Student: How does a binder cover a greasy patch that has charged residues all around it? That is the problem posed by this site on a DUF6894 domain-containing protein from the Rhizobium/Agrobacterium group.

The target sequence is: MTEFYFNIVTAAGTILDDEGTDLRDLDIAQTQAVKDVRALMSDAILGGRDISGRVVEICDSSGEVLRTVPFMDTFTRES

The starting design, a 74-residue minibinder, is: SREEREREQRQRDSFYYQMYKSDFEPYEKNPNVTKQEIENLAVQIRIGLEAAEGSEMYPKIEEVYQGVLRLLAQ

In silico complex, binder last:
């Protein structure tokens, strides 16, 4: 178990995860982030808001960025 | 499992709260925010609030939602 922090980078600044989450590894942390990001975007679209320009930074307890998950990379665009 | 579902819901609701609070706060301070933008945020938060029904995060998300409604009433 490792504690991961899921910070969200927006145009207005970075939203810090003050709580953290104990997960087995970084791949599981990324899978969880993808699920949460998709849910957030679904709700935003229903409100008429586009938040797909945001990015999750998966960090360790020291604040080091271990992986990034851009919102736009969590779904396939048709074009 | 029940423990996994509860952990996932707690994390999702924490994401909702942190993001909604962060999106709302600049609207209070920005005279250029439009009524439509405030309404759009209210709809998004309302959906998240319904999904958080019964969770420990519900009162915090509700507080942000009520703040957005107060801003709309101006």
């Amino acid at each position: 178990m490792t504690e991961f922090y899921f910070n969200i980078v927006t145009a207005a600044g970075t939203i810090l995860d003050d709580e953290g989450t104990d997960l087995r590894d970084l791949d599981i942390a990324q899978t969880q982030a993808v699920k949460d990001v998709r849910a957030l975007m679904s709700d935003a679209i229903l409100g008429g808001r586009d938040i797909s320009g945001r990015v999750v930074e998966i960090c360790d307890s020291s604040g080091e960025v271990l992986r990034t998950v851009p919102f736009m990379d969590t779904f396939t665009r048709e074009s | 499992s029940r423990e996994e579902r509860e952990r996932e819901q707690r994390q999702r609701d924490s994401f909702y709260y942190q993001m909604y609070k962060s999106d709302f706060e600049p609207y209070e301070k920005n005279p250029n925010v439009t009524k439509q933008e405030i309404e759009n945020l209210a709809v998004q938060i309302r959906i998240g609030l319904e999904a958080a029904e019964g969770s420990e995060m519900y009162p915090k998300i509700e507080e942000v939602y009520q703040g957005v409604l107060r801003l709309l009433a101006q």

Tutor: Burying nonpolar surface is favorable, but stripping water from a charge is costly unless it finds a partner. In the starting model, the binder's first helix crosses target F6 and L40, while its second lies along the stretch from target D43 to R49. All the structures and binding effects here are computed estimates that would need confirming by experiment.

Student: Binder M19, in the first helix, rests against target L40, I51 and R54. What is the impact of M19E on binding strength?

Tutor: Predicted binding strength falls sharply. No reliable bound structure emerges, so the reason is an inference: a carboxylate probably pays heavily for burial beside two hydrophobic side chains, even with an arginine nearby.

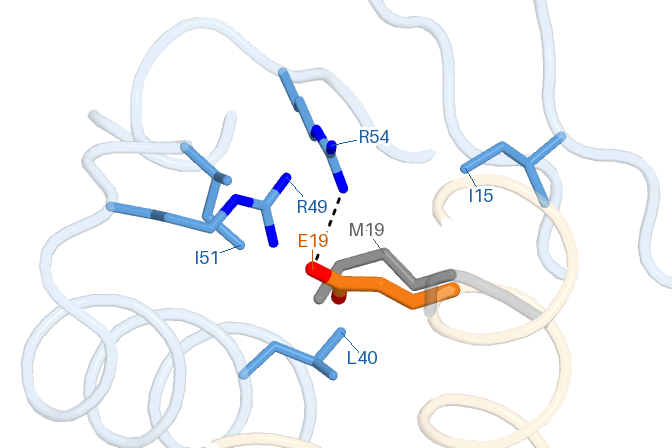
M19E is shown with the old side chain in gray, the new one in orange, and target I15, L40, R49, I51 and R54 in blue. Dashes in these pictures mark polar contacts in a single prediction; only those that persist from model to model count as bonds in the text.

Student: M19D/I47F changes that same methionine along with second-helix I47, which touches target D43 and L46. Does this variant hold on as well as before?

Tutor: No, it is predicted to hold on less well, and its placement is uncertain. Aspartate again brings charge to a greasy spot, though the bulkier phenylalanine could also contribute.

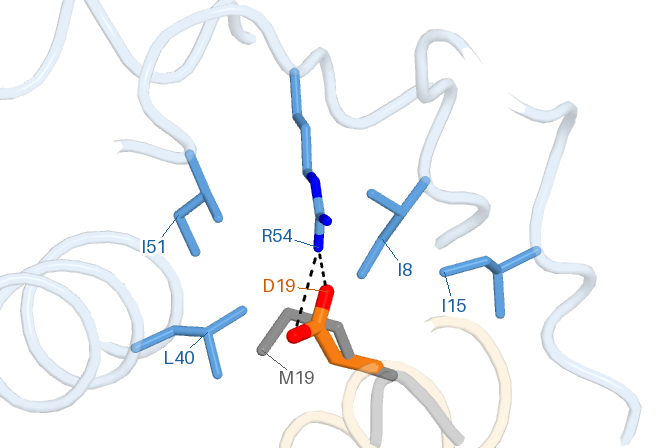
M19D is shown with target I8, I15, L40, I51 and R54.

Student: Binder S22 touches target I15, while second-helix Q44 lies against target D43 and A44 and hydrogen-bonds to R49. Is S22Q/Q44E a gain-of-binding variant?

Tutor: No, it loses binding in the prediction. Without a dependable model of the complex, contacts cannot tell us which substitution is responsible.

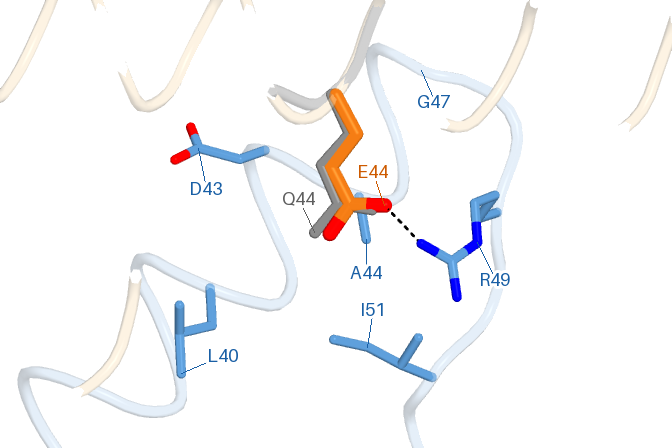
Q44E appears among target L40, D43, A44, G47, R49 and I51.

Student: First-helix Q11 sits against target F6, T21 and Q32. Does Q11D bind better or worse than the best design so far?

Tutor: Worse, by the computed estimate, with no clear bound arrangement. Aspartate is shorter, lacks the amide's hydrogen-bond donor and may be repelled by nearby target D36.

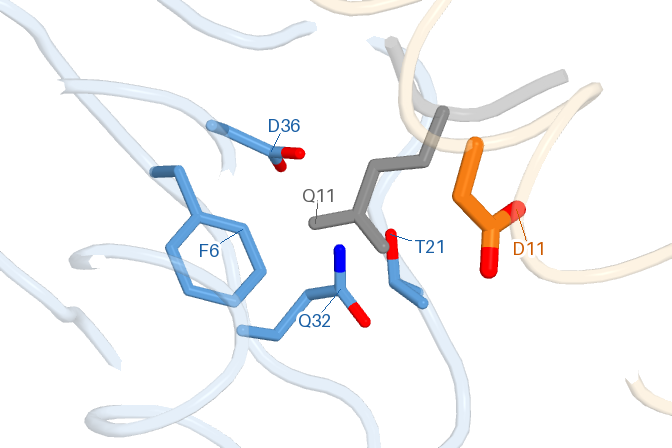
Q11D is drawn with target F6, T21, Q32 and D36.

Student: Second-helix N40 meets target G47 and R49. Is N40E harmful or helpful?

Tutor: Harmful, the prediction suggests, and the new contacts are unresolved. A target helix ends at G47, and its exposed carbonyl oxygens may suit a small neutral amide better than an acid.

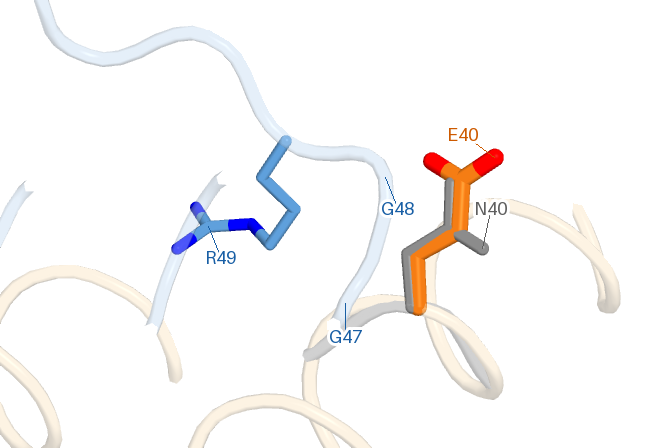
N40E is overlaid on the earlier design's pose beside target G47, G48 and R49.

Student: N40Q/Q44Y replaces both of those second-helix amides, which share contact with target R49. How does binding strength respond?

Tutor: It is predicted to decrease, and the binder cannot be placed reliably. Both replacements are larger and might crowd this edge of the site, but their effects are not separable.

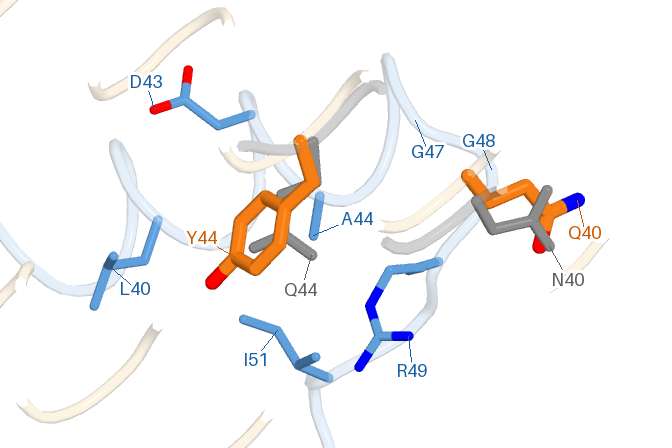
N40Q/Q44Y is shown with target residues including D43, A44, G47, G48 and R49.

Student: First-helix F15 covers target F6, D36 and L40, and second-helix L41 leans on target R49. Does F15A/L41S keep the same grip?

Tutor: No, its expected grip is far weaker, with no trustworthy structure. Both substitutions remove nonpolar surface, and alanine would probably leave a gap over the hydrophobic patch.

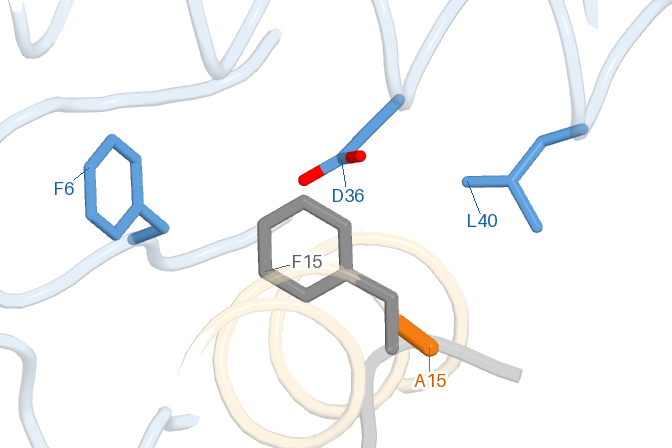
F15A is overlaid on the earlier design's pose with target F6, D36 and L40.

Student: Back at binder S22, beside target I15, should S22M count as a gain of binding?

Tutor: No, predicted binding is about the same. Methionine still touches I15, but the binder shifts. Its N40 gains a hydrogen bond to the backbone of target G48, while its Q11 loses target T21 and its F15 loses target F6 and D36. These changes may cancel out, and the starting design stays in place.

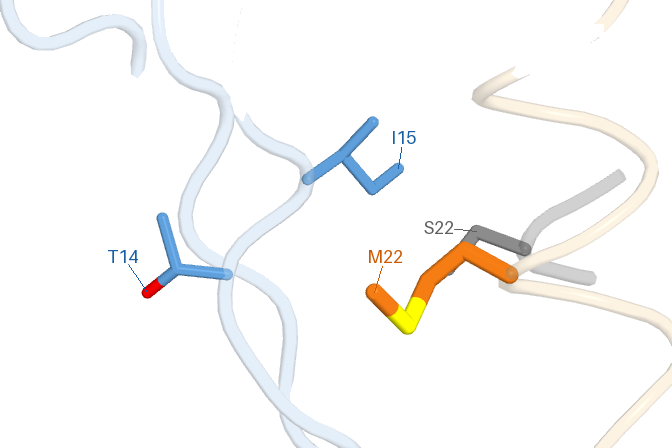
S22M is drawn beside target T14 and I15.

Student: L41D puts an acid in place of the binder leucine that contacts target R49. Is binding better or worse?

Tutor: Far worse, as modelled, and no convincing complex forms. An arginine neighbor does not guarantee a salt bridge. Leucine may be supporting its hydrocarbon stem, and aspartate is also a poor helix former.

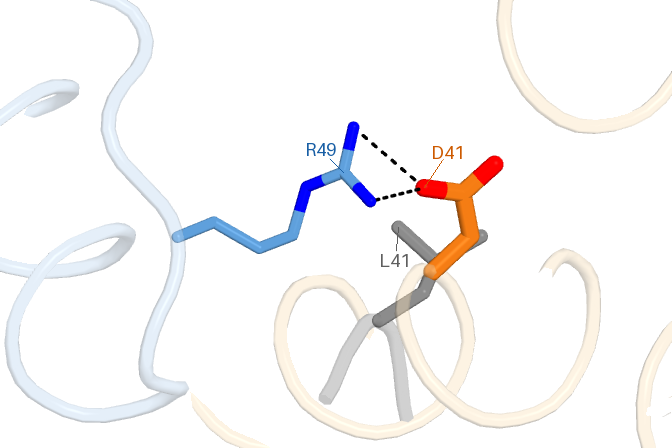
L41D is shown with target R49.

Student: First-helix D23 forms salt bridges with target R49 and R54, and binder Q44 hydrogen-bonds to that same R49. Does D23E/Q44E help or harm?

Tutor: It appears to harm predicted binding, and the geometry is uncertain. The longer acid at position 23 might fit the arginines less well, but this step does not isolate it.

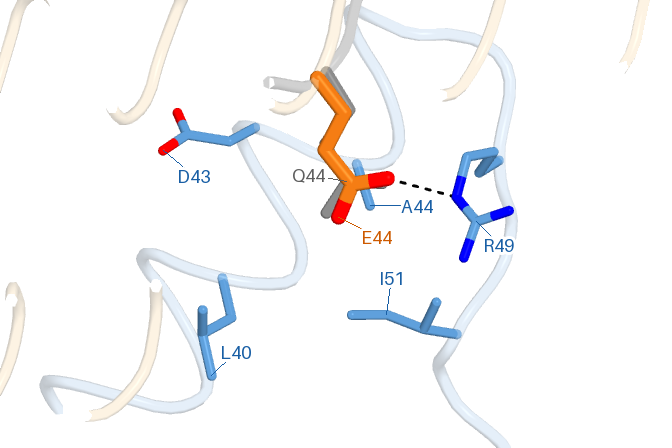
Q44E is shown with target L40, D43, A44, R49 and I51.

Student: M19L/Y27A alters the binder methionine against target L40, I51 and R54, plus a first-helix tyrosine that only grazes target R49. What happens to binding strength?

Tutor: The computed strength drops steeply, leaving no dependable contacts to inspect. Branched leucine may not fit where flexible methionine does, or the tyrosine may matter more than its slight contact suggests.

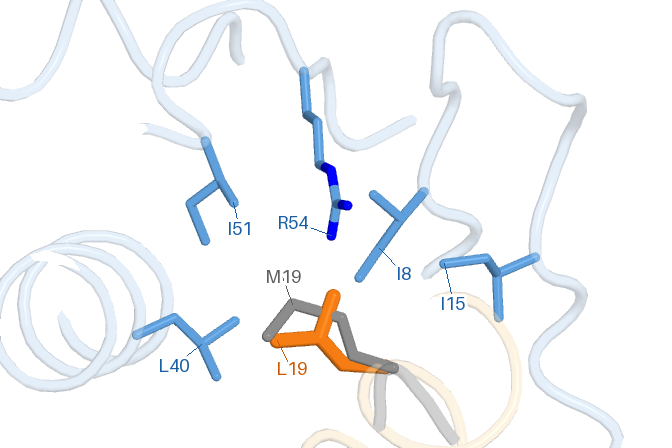
M19L appears with target I8, I15, L40, I51 and R54.

Student: D23G changes only the binder aspartate paired with target R49 and R54. Does it hold on as well?

Tutor: No, it is expected to hold on far less well. Its bound position is unclear, but glycine cannot make those salt bridges and may also loosen the helix.

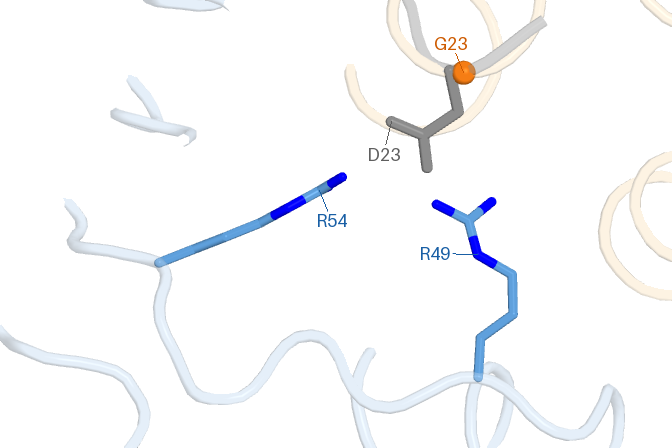
D23G is drawn with target R49 and R54.

Student: First-helix Q18 only brushes target I15 and L16. Is Q18R a gain-of-binding variant?

Tutor: Yes, the predicted gain is large. Arginine hydrogen-bonds to the backbone of target F6 and L16 and lies against L16 and D17, while binder Y20 picks up target L40. Its reach and hydrogen-bond donors probably let it fasten onto backbone oxygens that glutamine leaves unused. This becomes the best design so far.

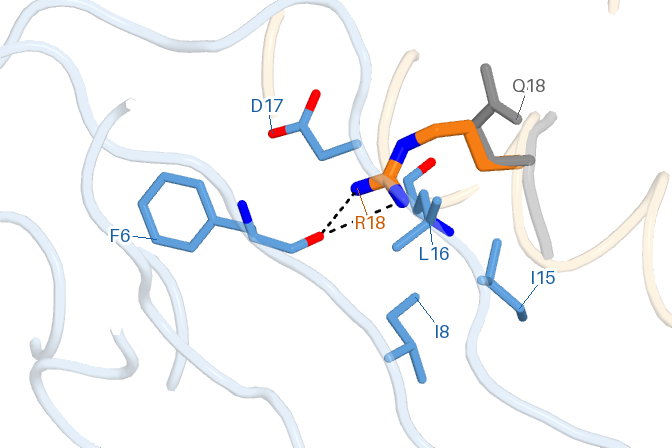
Q18R is shown with target F6, I8, I15, L16 and D17.

Student: With R18 carried forward, binder Y20 touches target L40, and binder N40 touches target G47 and R49. Does Y20W/N40D leave binding better or worse?

Tutor: Much worse, according to the prediction. Tryptophan finds no stable contact, while aspartate keeps the same neighbors. Binder Y16 gains a hydrogen bond to target D43, but binder F15 and L41 lose target V37 and R49, respectively. Either the lost packing or another acid at position 40 could explain it.

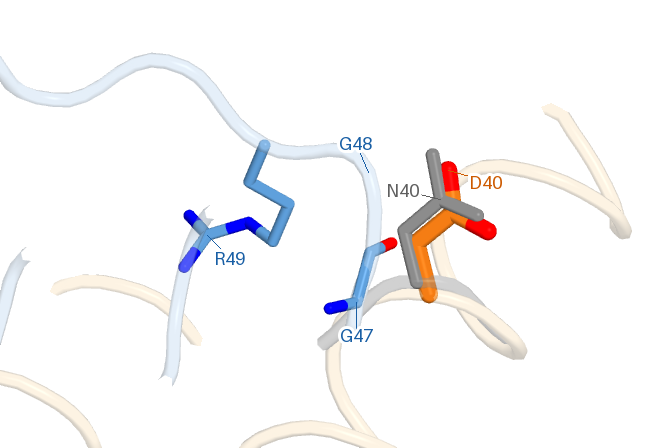
N40D is drawn beside target G47, G48 and R49.

Student: R18M/L41W replaces the binder arginine bonded to the target backbone and the leucine beside target R49. Is that harmful or helpful?

Tutor: Very harmful, going by the model. Methionine touches target I8, I15 and D17, and tryptophan touches target D43. Binder R12 and Y16 gain polar links to target D36 and D43, while binder F15 and Y20 lose some packing. Losing the backbone hydrogen bonds is a plausible cause, although the tryptophan may share the blame.

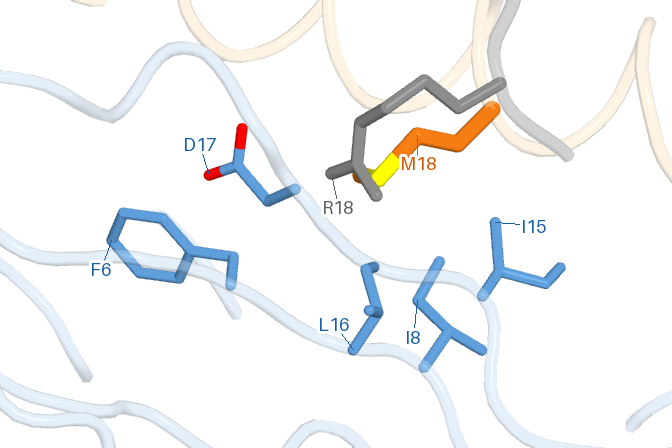
R18M appears with target F6, I8, I15, L16 and D17.

Student: In the Q18R design, binder F15 contacts target F6, I8, D36, V37 and V56, and second-helix V43 contacts target G47. What does F15M/V43R do to binding strength?

Tutor: Predicted strength increases, and both substitutions are kept. Methionine settles against target F6, I8 and L40, and arginine hydrogen-bonds to the backbone of target G47. Binder N40 also bonds to the backbone of target G48. The pair seems to keep the patch covered while securing the end of the target helix, though neither substitution can be credited alone.

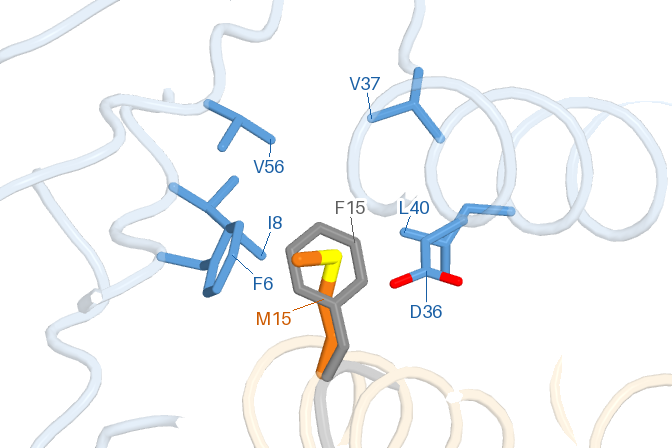
F15M is shown with target F6, I8, D36, V37, L40 and V56.

Student: First-helix E8 touches target Q32, and binder Q44 still meets target D43 and A44 and hydrogen-bonds to R49. Does E8D/Q44E hold on as well as the best design so far?

Tutor: Yes, and it is predicted to hold on better, so both carry forward. Aspartate stays against Q32, while glutamate keeps its packing and forms a salt bridge with R49. Elsewhere, binder R7 gains target L23 and binder M19 loses target R54, among other adjustments. The new charge pair may help, but Q44E also appears in two losing steps, so its partners or the surrounding design probably matter.

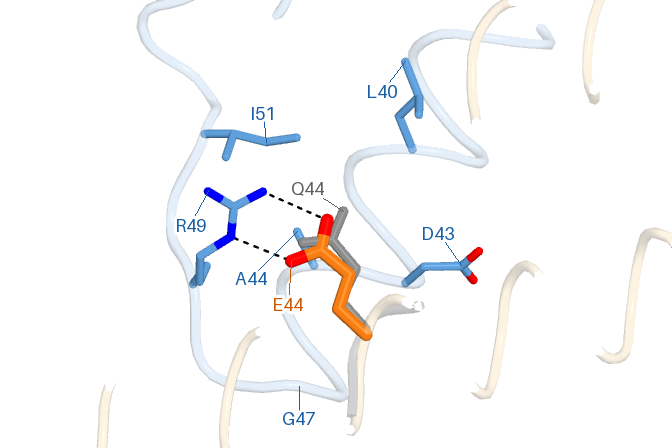
Q44E is drawn with target L40, D43, A44, G47, R49 and I51.

Student: First-helix Y16 now rests on target A39 and L40 and hydrogen-bonds to target D43. Is Y16R harmful or helpful?

Tutor: Helpful, by the prediction, and it is kept. Arginine still touches L40 and makes a salt bridge with D43. Target D36 also gains a hydrogen bond from binder Q11 and a salt bridge from binder R12. Arginine probably suits this boundary because its stem can cover nonpolar surface while its tip pairs with the acid.

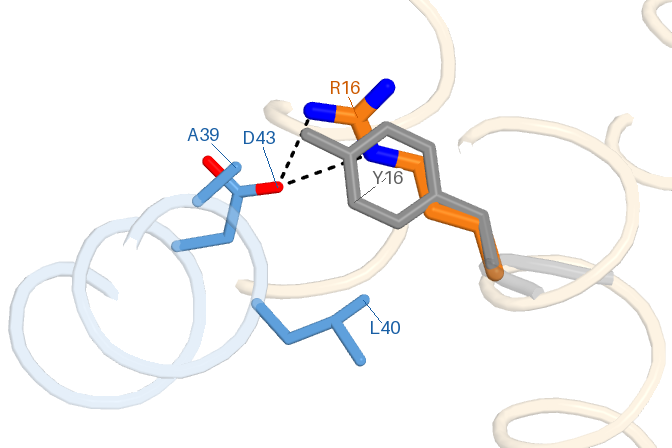
Y16R is shown with target A39, L40 and D43.

Student: Which design is best overall?

Tutor: The one carrying E8D/F15M/Y16R/Q18R/V43R/Q44E. Its predicted binding is far better than the starting design's, and its interface is modelled with confidence.

Its sequence is: SREERERDQRQRDSMRYRMYKSDFEPYEKNPNVTKQEIENLAREIRIGLEAAEGSEMYPKIEEVYQGVLRLLAQ

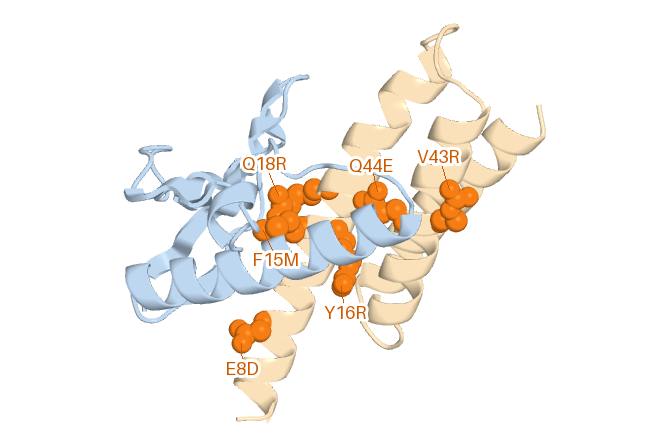
The whole final complex is shown with the target in pale blue, the binder in pale orange and the side chains that differ from the start as orange spheres.

Student: What does this target want from a binder?

Tutor: The predictions favor a nonpolar center, with binder M15 and M19 covering target F6, I8, I15, L40 and I51. Around it they favor matched charges: binder D23 with target R49 and R54, binder E44 with target R49, and binder R10, R12 and R16 with target E19, D36 and D43, respectively. They also favor donors that reach the target backbone, above all binder R18, with binder N40 and R43 near the end of the target helix. Of the retained substitutions, only Q18R and Y16R are supported individually.

The predictions disfavor acids at binder positions 11, 19, 40 and 41, and glycine at 23. Paired substitutions also suggest caution about alanine at 15 or leucine at 19. An opposite charge nearby is not enough: the favored charged side chains reach their partners while leaving the greasy center covered.